# Nanobody design review: an AMP-binding enzyme C-terminal domain

The target is an AMP-binding enzyme C-terminal domain-containing protein from Actinomycetes, possibly represented here by a single domain.

Target sequence: MGRAGDRIGGAFMIPVNDVESELLRHPGVQDVALVGYPDGQGGELACAVVVPAGAHQVTLEELREYLGGLGMTYWYMPTRLVCVDALPRNGMGKVRKVSLRRWLKGEVSFDDALTDV

Starting nanobody: QVQLVETGGGLVQTGGSLRLSCKASGRTLSDLDTGWFRQAPGKERDFVAKISKYPGRTTYADSVKGRFTISRDNASNMVYLLMNNLKPEDTAVYYCAASRIYDEYGTPPSEFQYWGQGTQVTVSS

Predicted starting complex, target first:
């Protein structure tokens, strides 16, 4: 029986850049952003928003096994996977994570999240 | 550009069956997640079923599990919804929808970019 109550806070508690960097080395991942989403109990979990490389669709289990094989502790790993055609980026090439979070909450469509609104 | 056209709706008795078809043009459905939504008068569009572009991956709303089956025929670029044991509560306009996005978590309409015009299914008592 796992602990009830609080979980590790999403992107702030998880070493987001390290997790993203390891995921980017996976041959099935062309691009990735790690964003937080609510766990339903007051905490936050990590969602991997991935642009797949090629025709093979990576799975959440595959990515978690990959990270585990690299020694990553399980509570840093993403608990949700969403695969998309492209990530929303600003003119400097930085992922617009606020747009992704709004999309994941159902507040905007994905196409709207890809544009500067 | 993707166009989706639904056929196979109609009037059916409680306990009966219908098969809905969705024909796509402009893009192959094997490259998209394809699903069915339904909307009763005065209600929101509700998720019914989804078939992933990846083999063996289907998702169903709890209210239709065991009664409805979604399938895809890549050769004809068609997706089907076989609806068995229909109930009056299944009465709605059924929409075919397709998405460039794969998401195991939830199936909100906002994740789907392409929509058909809908086909009416009416289940009489």
């Amino acid at each position: 029986m796992g602990r009830a109550g609080d979980r590790i806070g999403g992107a702030f508690m998880i070493p987001v850049n390290d997790v993203e960097s390891e995921l980017l080395r996976h041959p099935g991942v062309q691009d990735v952003a790690l964003v937080g989403y609510p766990d339903g109990q007051g905490g936050e979990l990590a969602c991997a928003v991935v642009v797949p490389a090629g025709a093979h669709q990576v799975t959440l289990e595959e990515l978690r096994e990959y990270l585990g094989g690299l020694g990553m502790t399980y509570w840093y790993m993403p608990t949700r996977l969403v695969c998309v055609d492209a990530l929303p980026r600003n003119g400097m090439g930085k992922v617009r994570k606020v747009s992704l979070r709004r999309w994941l909450k159902g507040e905007v469509s994905f196409d709207d999240a890809l544009t500067d609104v | 550009q993707v166009q989706l056209v639904e056929t196979g709706g109609g009037l059916v008795q409680t306990g009966g069956s219908l098969r809905l078809s969705c024909k796509a043009s402009g893009r192959t459905l094997s490259d998209l997640d394809t699903g069915w939504f339904r909307q009763a008068p005065g209600k929101e569009r509700d998720f019914v079923a989804k078939i992933s572009k990846y083999p063996g991956r289907t998702t169903y709303a709890d209210s239709v599990k065991g009664r409805f089956t979604i399938s895809r025929d890549n050769a004809s670029n068609m997706v089907y919804l076989l609806m068995n044991n229909l109930k009056p509560e299944d009465t709605a306009v059924y929409y075919c929808a397709a998405s460039r996005i794969y998401d195991e978590y939830g199936t909100p309409p906002s994740e789907f970019q392409y929509w058909g015009q809908g086909t009416q299914v009416t289940v009489s008592s």

The site centres on the target's R80–C83 strand, flanked by loop residues Q57, V84 and D85 and helical residues W103, F110 and D111. The nanobody approaches mainly through CDR3, with CDR2 beside target Q57. Numbering is sequential along each chain, not an antibody scheme.

All structures and binding effects described here are computed, not measured. Each mutant is compared with the baseline, the best design so far.

## R100Y and Y102V

With R100Y and Y102V in CDR3, the mutant ranks far lower than the starting design. Binder R100 originally forms salt bridges with target D85 and D111, which a neutral tyrosine cannot reproduce. Binder Y102 lies against target Q57 and C83, pairing backbones with the latter. The mutant cannot be placed reliably, so lost charge and lost bulk both remain possible causes.

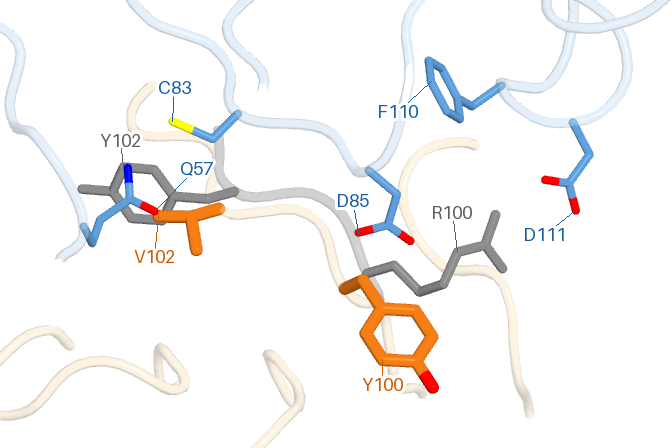
R100Y and Y102V overlaid on the baseline pose near target Q57, C83, D85 and D111, with old side chains gray, new ones orange and target residues blue. Dashes in these pictures mark polar contacts in a single prediction; a bond that most other predictions lack is treated as absent in the text.

## K53F and R100Y

Pairing K53F with R100Y gives a large predicted loss. Binder K53, in CDR2, only grazes target Q57, so losing the arginine's salt bridges seems the likelier cause. No dependable binding mode emerges to confirm this.

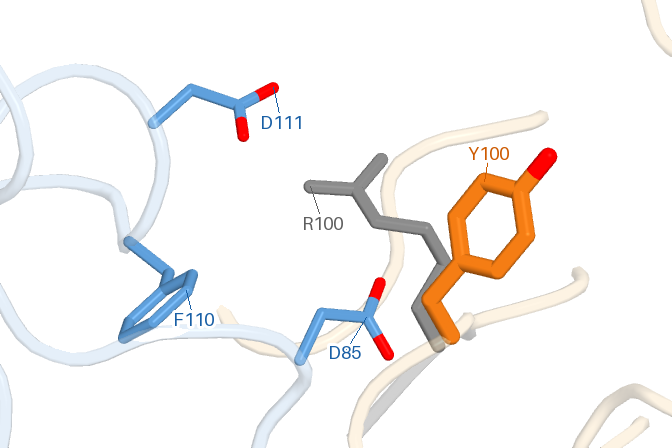
R100Y overlaid on the baseline pose beside target D85, F110 and D111.

## I101S and Y105D

The I101S and Y105D mutant is expected to be a much weaker binder. In the baseline, binder I101 nestles among target V84, W103 and F110, while binder Y105 rests against target R80. The new contacts are uncertain, but a small polar serine would probably leave that hydrophobic patch poorly covered.

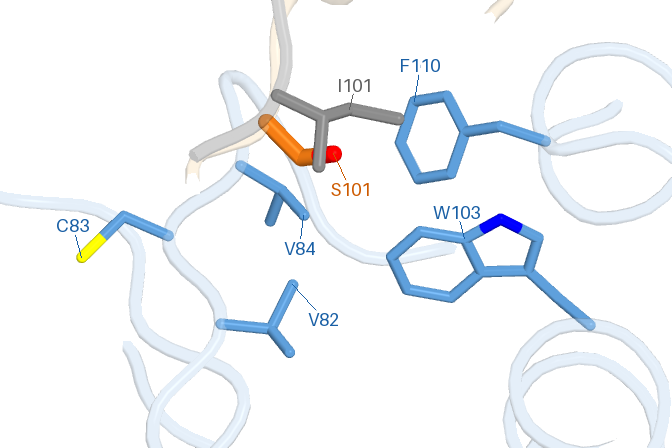
I101S beside target V84, W103 and F110.

## I101Y and D103V

Together, I101Y and D103V rank far lower. Valine cannot keep the salt bridge from binder D103 to target R80, and tyrosine may be too bulky for the patch that holds binder I101. Without a trustworthy model of the complex, both explanations are inferences.

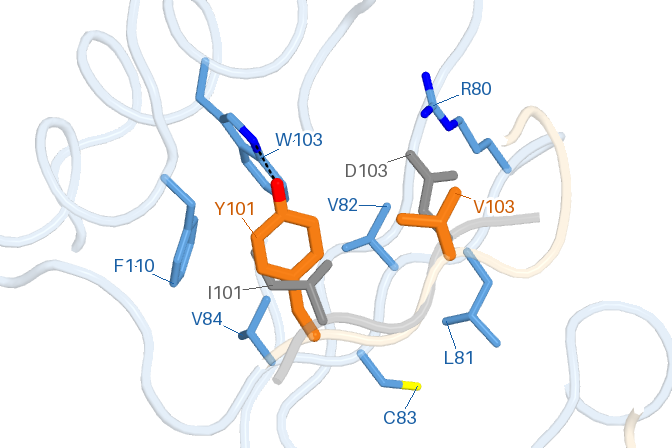
I101Y and D103V with target R80, V82, V84, W103 and F110.

## R100D and Y105W

A large predicted loss follows R100D and Y105W. Aspartate would put a negative charge beside target D85 and D111, plausibly turning attraction into repulsion. The mutant finds no settled position, and the effect of a larger ring against target R80 cannot be judged separately.

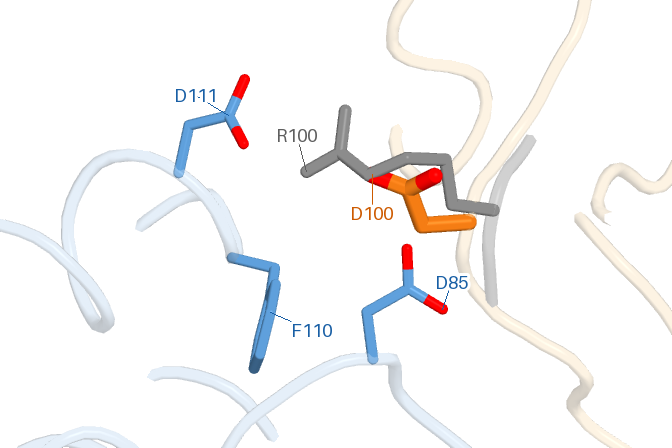
R100D near target D85, F110 and D111.

## I101R and Y102F

The mutant carrying I101R and Y102F is predicted to bind far more weakly. Phenylalanine removes only a hydroxyl from the ring beside target Q57 and C83, whereas arginine brings a charge to the hydrophobic patch. Arginine is therefore the stronger suspect, although the new geometry is unresolved.

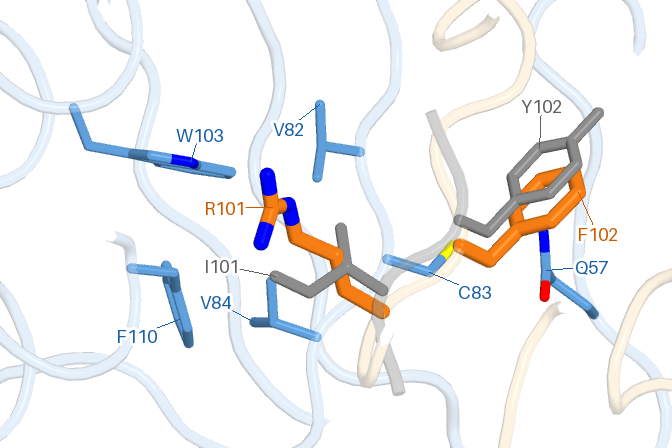
I101R and Y102F with target Q57, C83, V84, W103 and F110.

## I101P and E104D

Combining I101P with E104D puts the design far lower in rank. Binder E104 only brushes target L81, and aspartate preserves its charge. Proline may cover the hydrophobic patch less well and distort the backbone next to binder Y102, but no reliable complex is available to show this.

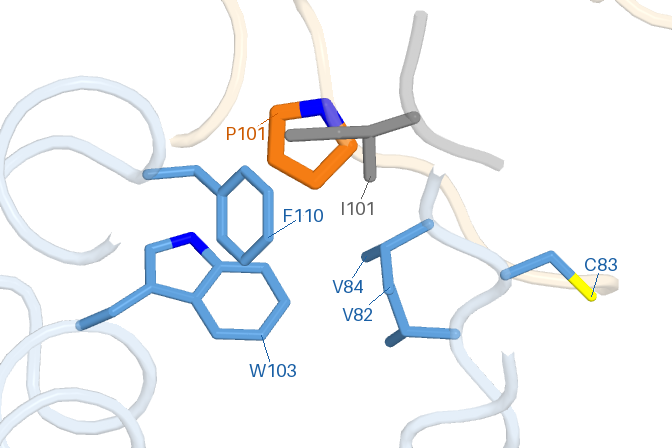
I101P beside target C83, V84, W103 and F110.

## Y54L and P108A

With Y54L and P108A, the mutant ranks higher. In CDR2, leucine leans on target Q57 as tyrosine does, while binder position 108 makes no lasting contact before or after. The contacts do not explain the gain or show which replacement supplies it. Both enter the baseline.

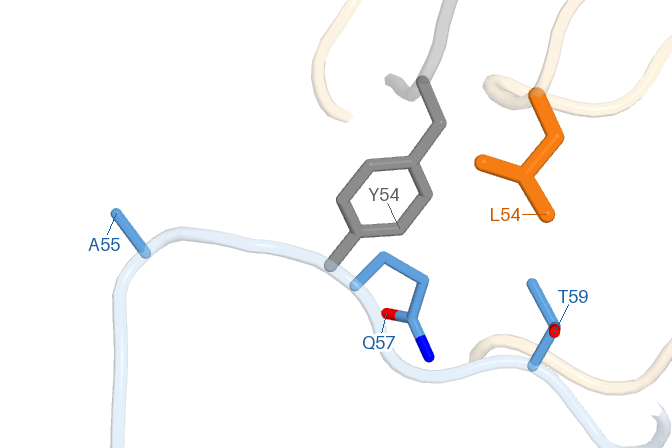
Y54L near target A55, Q57 and T59.

## K53R and G106L

Adding K53R and G106L yields a predicted gain. Binder K53 hydrogen-bonds to target Q57 in this baseline, and arginine keeps the contact without that bond. Binder G106 merely skims target R80, whereas leucine reaches target W103, perhaps burying more nonpolar surface.

Other contacts shift too. Binder L54 meets target T59, and binder E111 trades its salt bridge with target R80 and its packing against target W103 for a hydrogen bond to that tryptophan and contact with target S109. Any of these may contribute, and both replacements are carried forward.

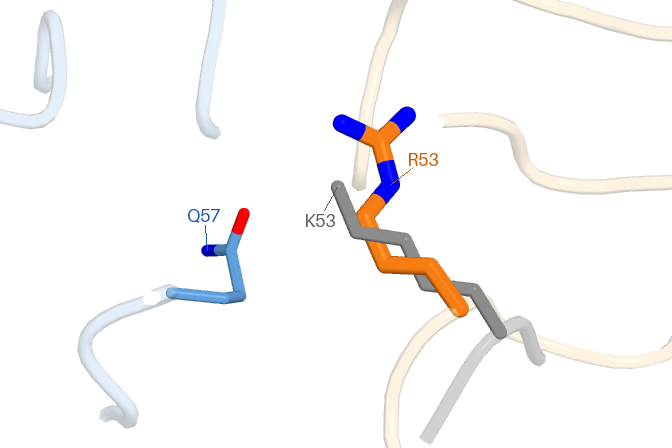
K53R beside target Q57.

## R100K and Y102I

R100K with Y102I is expected to make a much weaker binder. Lysine keeps the charge but may not span target D85 and D111 as arginine's broad guanidinium group does. Isoleucine removes the ring of binder Y102, a residue now lying along target L81 and C83. The mutant's placement is too uncertain to separate these effects.

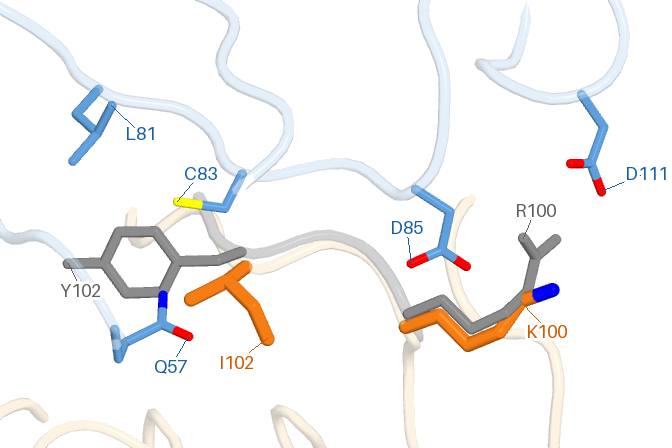
R100K and Y102I with target L81, C83, D85 and D111.

## R53S and Y105E

The R53S and Y105E mutant ranks far lower. Serine is probably too short to preserve binder R53's contact with target Q57, and glutamate removes the ring resting on target R80. No convincing complex forms, so offering that arginine an opposite charge is not enough in this pairing.

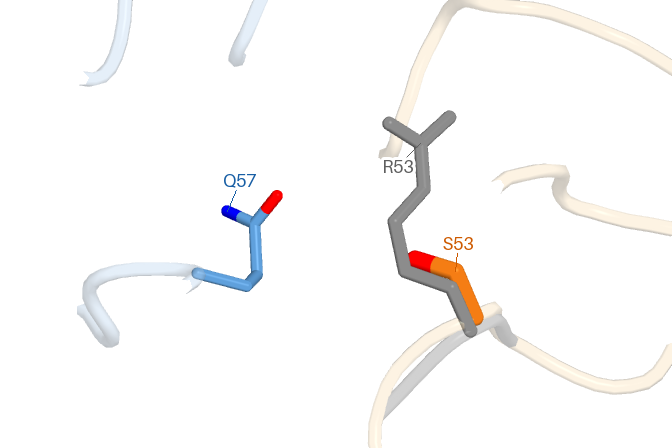
R53S overlaid on the baseline pose next to target Q57.

## L106Y and E111Y

Introducing L106Y and E111Y brings a large predicted loss. Binder position 106 switches from target W103 to target R80. Binder Y111 sits against the tryptophan but lacks the glutamate's hydrogen bonds to target W103 and the target F110 backbone. Contacts with target S109 and, through binder L54, target T59 also disappear. The new aromatic packing apparently fails to compensate.

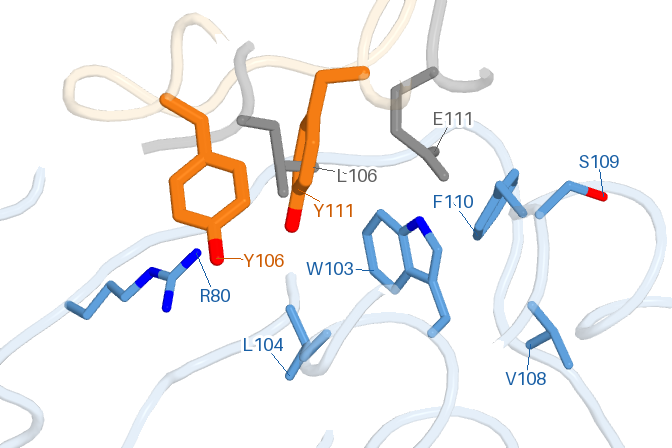
L106Y and E111Y among target R80, W103, S109 and F110.

## L54Y, Y105F and E111Y

With L54Y, Y105F and E111Y, the nanobody is predicted to bind far more weakly. Binder Y54 retains contact with target Q57 and T59, and binder F105 with target R80. Binder Y111, however, has no stable partner, and binder R53 leaves target Q57. Both mutants containing E111Y fare poorly, which casts suspicion on it without isolating it.

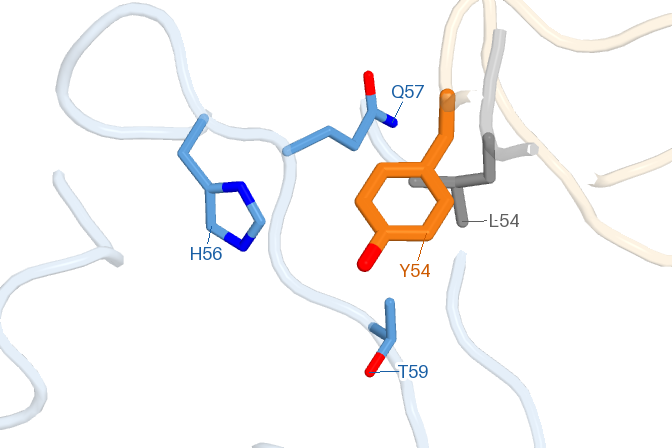
L54Y near target H56, Q57 and T59.

## E104D, S110H and E111G

The combination of E104D, S110H and E111G is predicted to bind more tightly. Binder S110 hardly reaches target S109, but histidine fits against target W103 and G106 and hydrogen-bonds to the tryptophan's backbone. This plausibly offsets the loss of binder E111's hydrogen bonds and of binder L54's contact with target T59. The neighbouring glycine may give histidine room, while binder position 104 stays unengaged. All three replacements join the baseline.

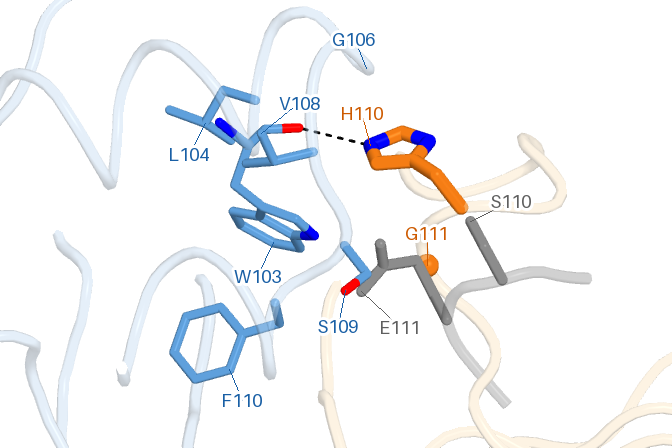
S110H and E111G with target W103, G106, S109 and F110.

## Y102K and Y105T

Y102K and Y105T together rank far lower. Binder K102 keeps the backbone pairing and contact with target C83 but loses target Q57 and L81, and binder L54 also parts from that glutamine. Binder T105 hydrogen-bonds to target R80 in place of the tyrosine's packing. This suggests that hydrogen bonds alone do not replace the surface the rings cover.

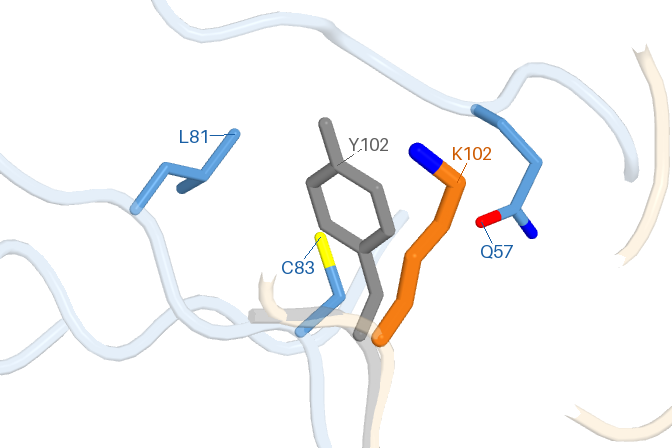
Y102K beside target Q57, L81 and C83.

## R100S and Y102A

For R100S with Y102A, the predicted loss is large. Serine cannot form salt bridges with target D85 and D111, and alanine offers little surface to target Q57, L81 and C83. Either could explain why the mutant has no well-defined position on the target.

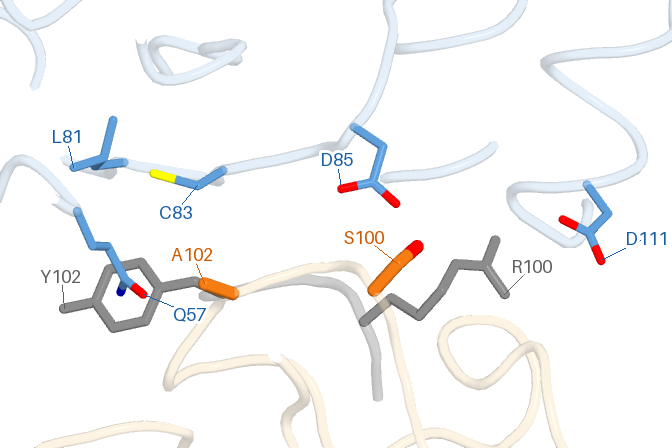
R100S and Y102A with target Q57, L81, C83, D85 and D111.

## Y102L, L106H and H110R

The Y102L, L106H and H110R mutant is expected to be a far weaker binder. It removes both the tyrosine along the target strand and the histidine against target W103 and G106. Binder L106 makes only glancing contact with target R80 and W103 in this baseline, so its replacement may matter less, though the new interface cannot be modelled reliably.

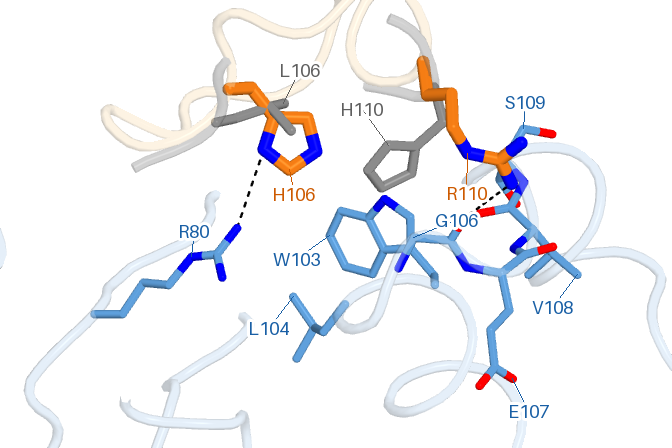
L106H and H110R near target R80, W103 and G106.

## The resulting design

The best design carries K53R, Y54L, E104D, G106L, P108A, S110H and E111G. It ranks far higher than the start, and its interface is predicted with confidence.

Final sequence: QVQLVETGGGLVQTGGSLRLSCKASGRTLSDLDTGWFRQAPGKERDFVAKISRLPGRTTYADSVKGRFTISRDNASNMVYLLMNNLKPEDTAVYYCAASRIYDDYLTAPHGFQYWGQGTQVTVSS

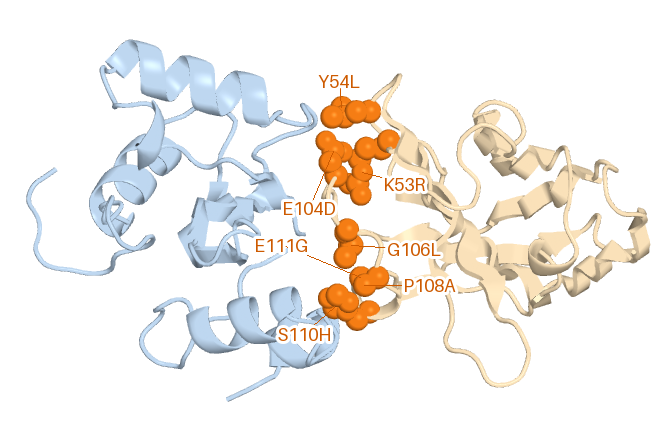
The whole final complex, with the target pale blue, the binder pale orange and side chains that differ from the start as orange spheres.

## What the predictions favor

The predictions favor a CDR3 core matched to the target strand and its flanks. Binder R100 pairs with target D85 and D111, and the branched, nonpolar binder I101 covers target V84, W103 and F110. Binder Y102 combines aromatic bulk with backbone pairing to target C83. The binder's acidic D103 and aromatic Y105 both engage target R80.

The predicted gains come from around that core. Favored combinations include binder R53 and L54 near target Q57, leucine at binder position 106, and binder H110 against target W103 with glycine next to it. In the final model, the unchanged binder R57 also forms a salt bridge with target E61.

The predictions argue against replacing binder R100, I101 or Y102, even conservatively, and against combinations that remove the acid at binder position 103, the ring at 105, or put tyrosine at 111. Because every mutant carries several replacements, each single-position preference remains an inference.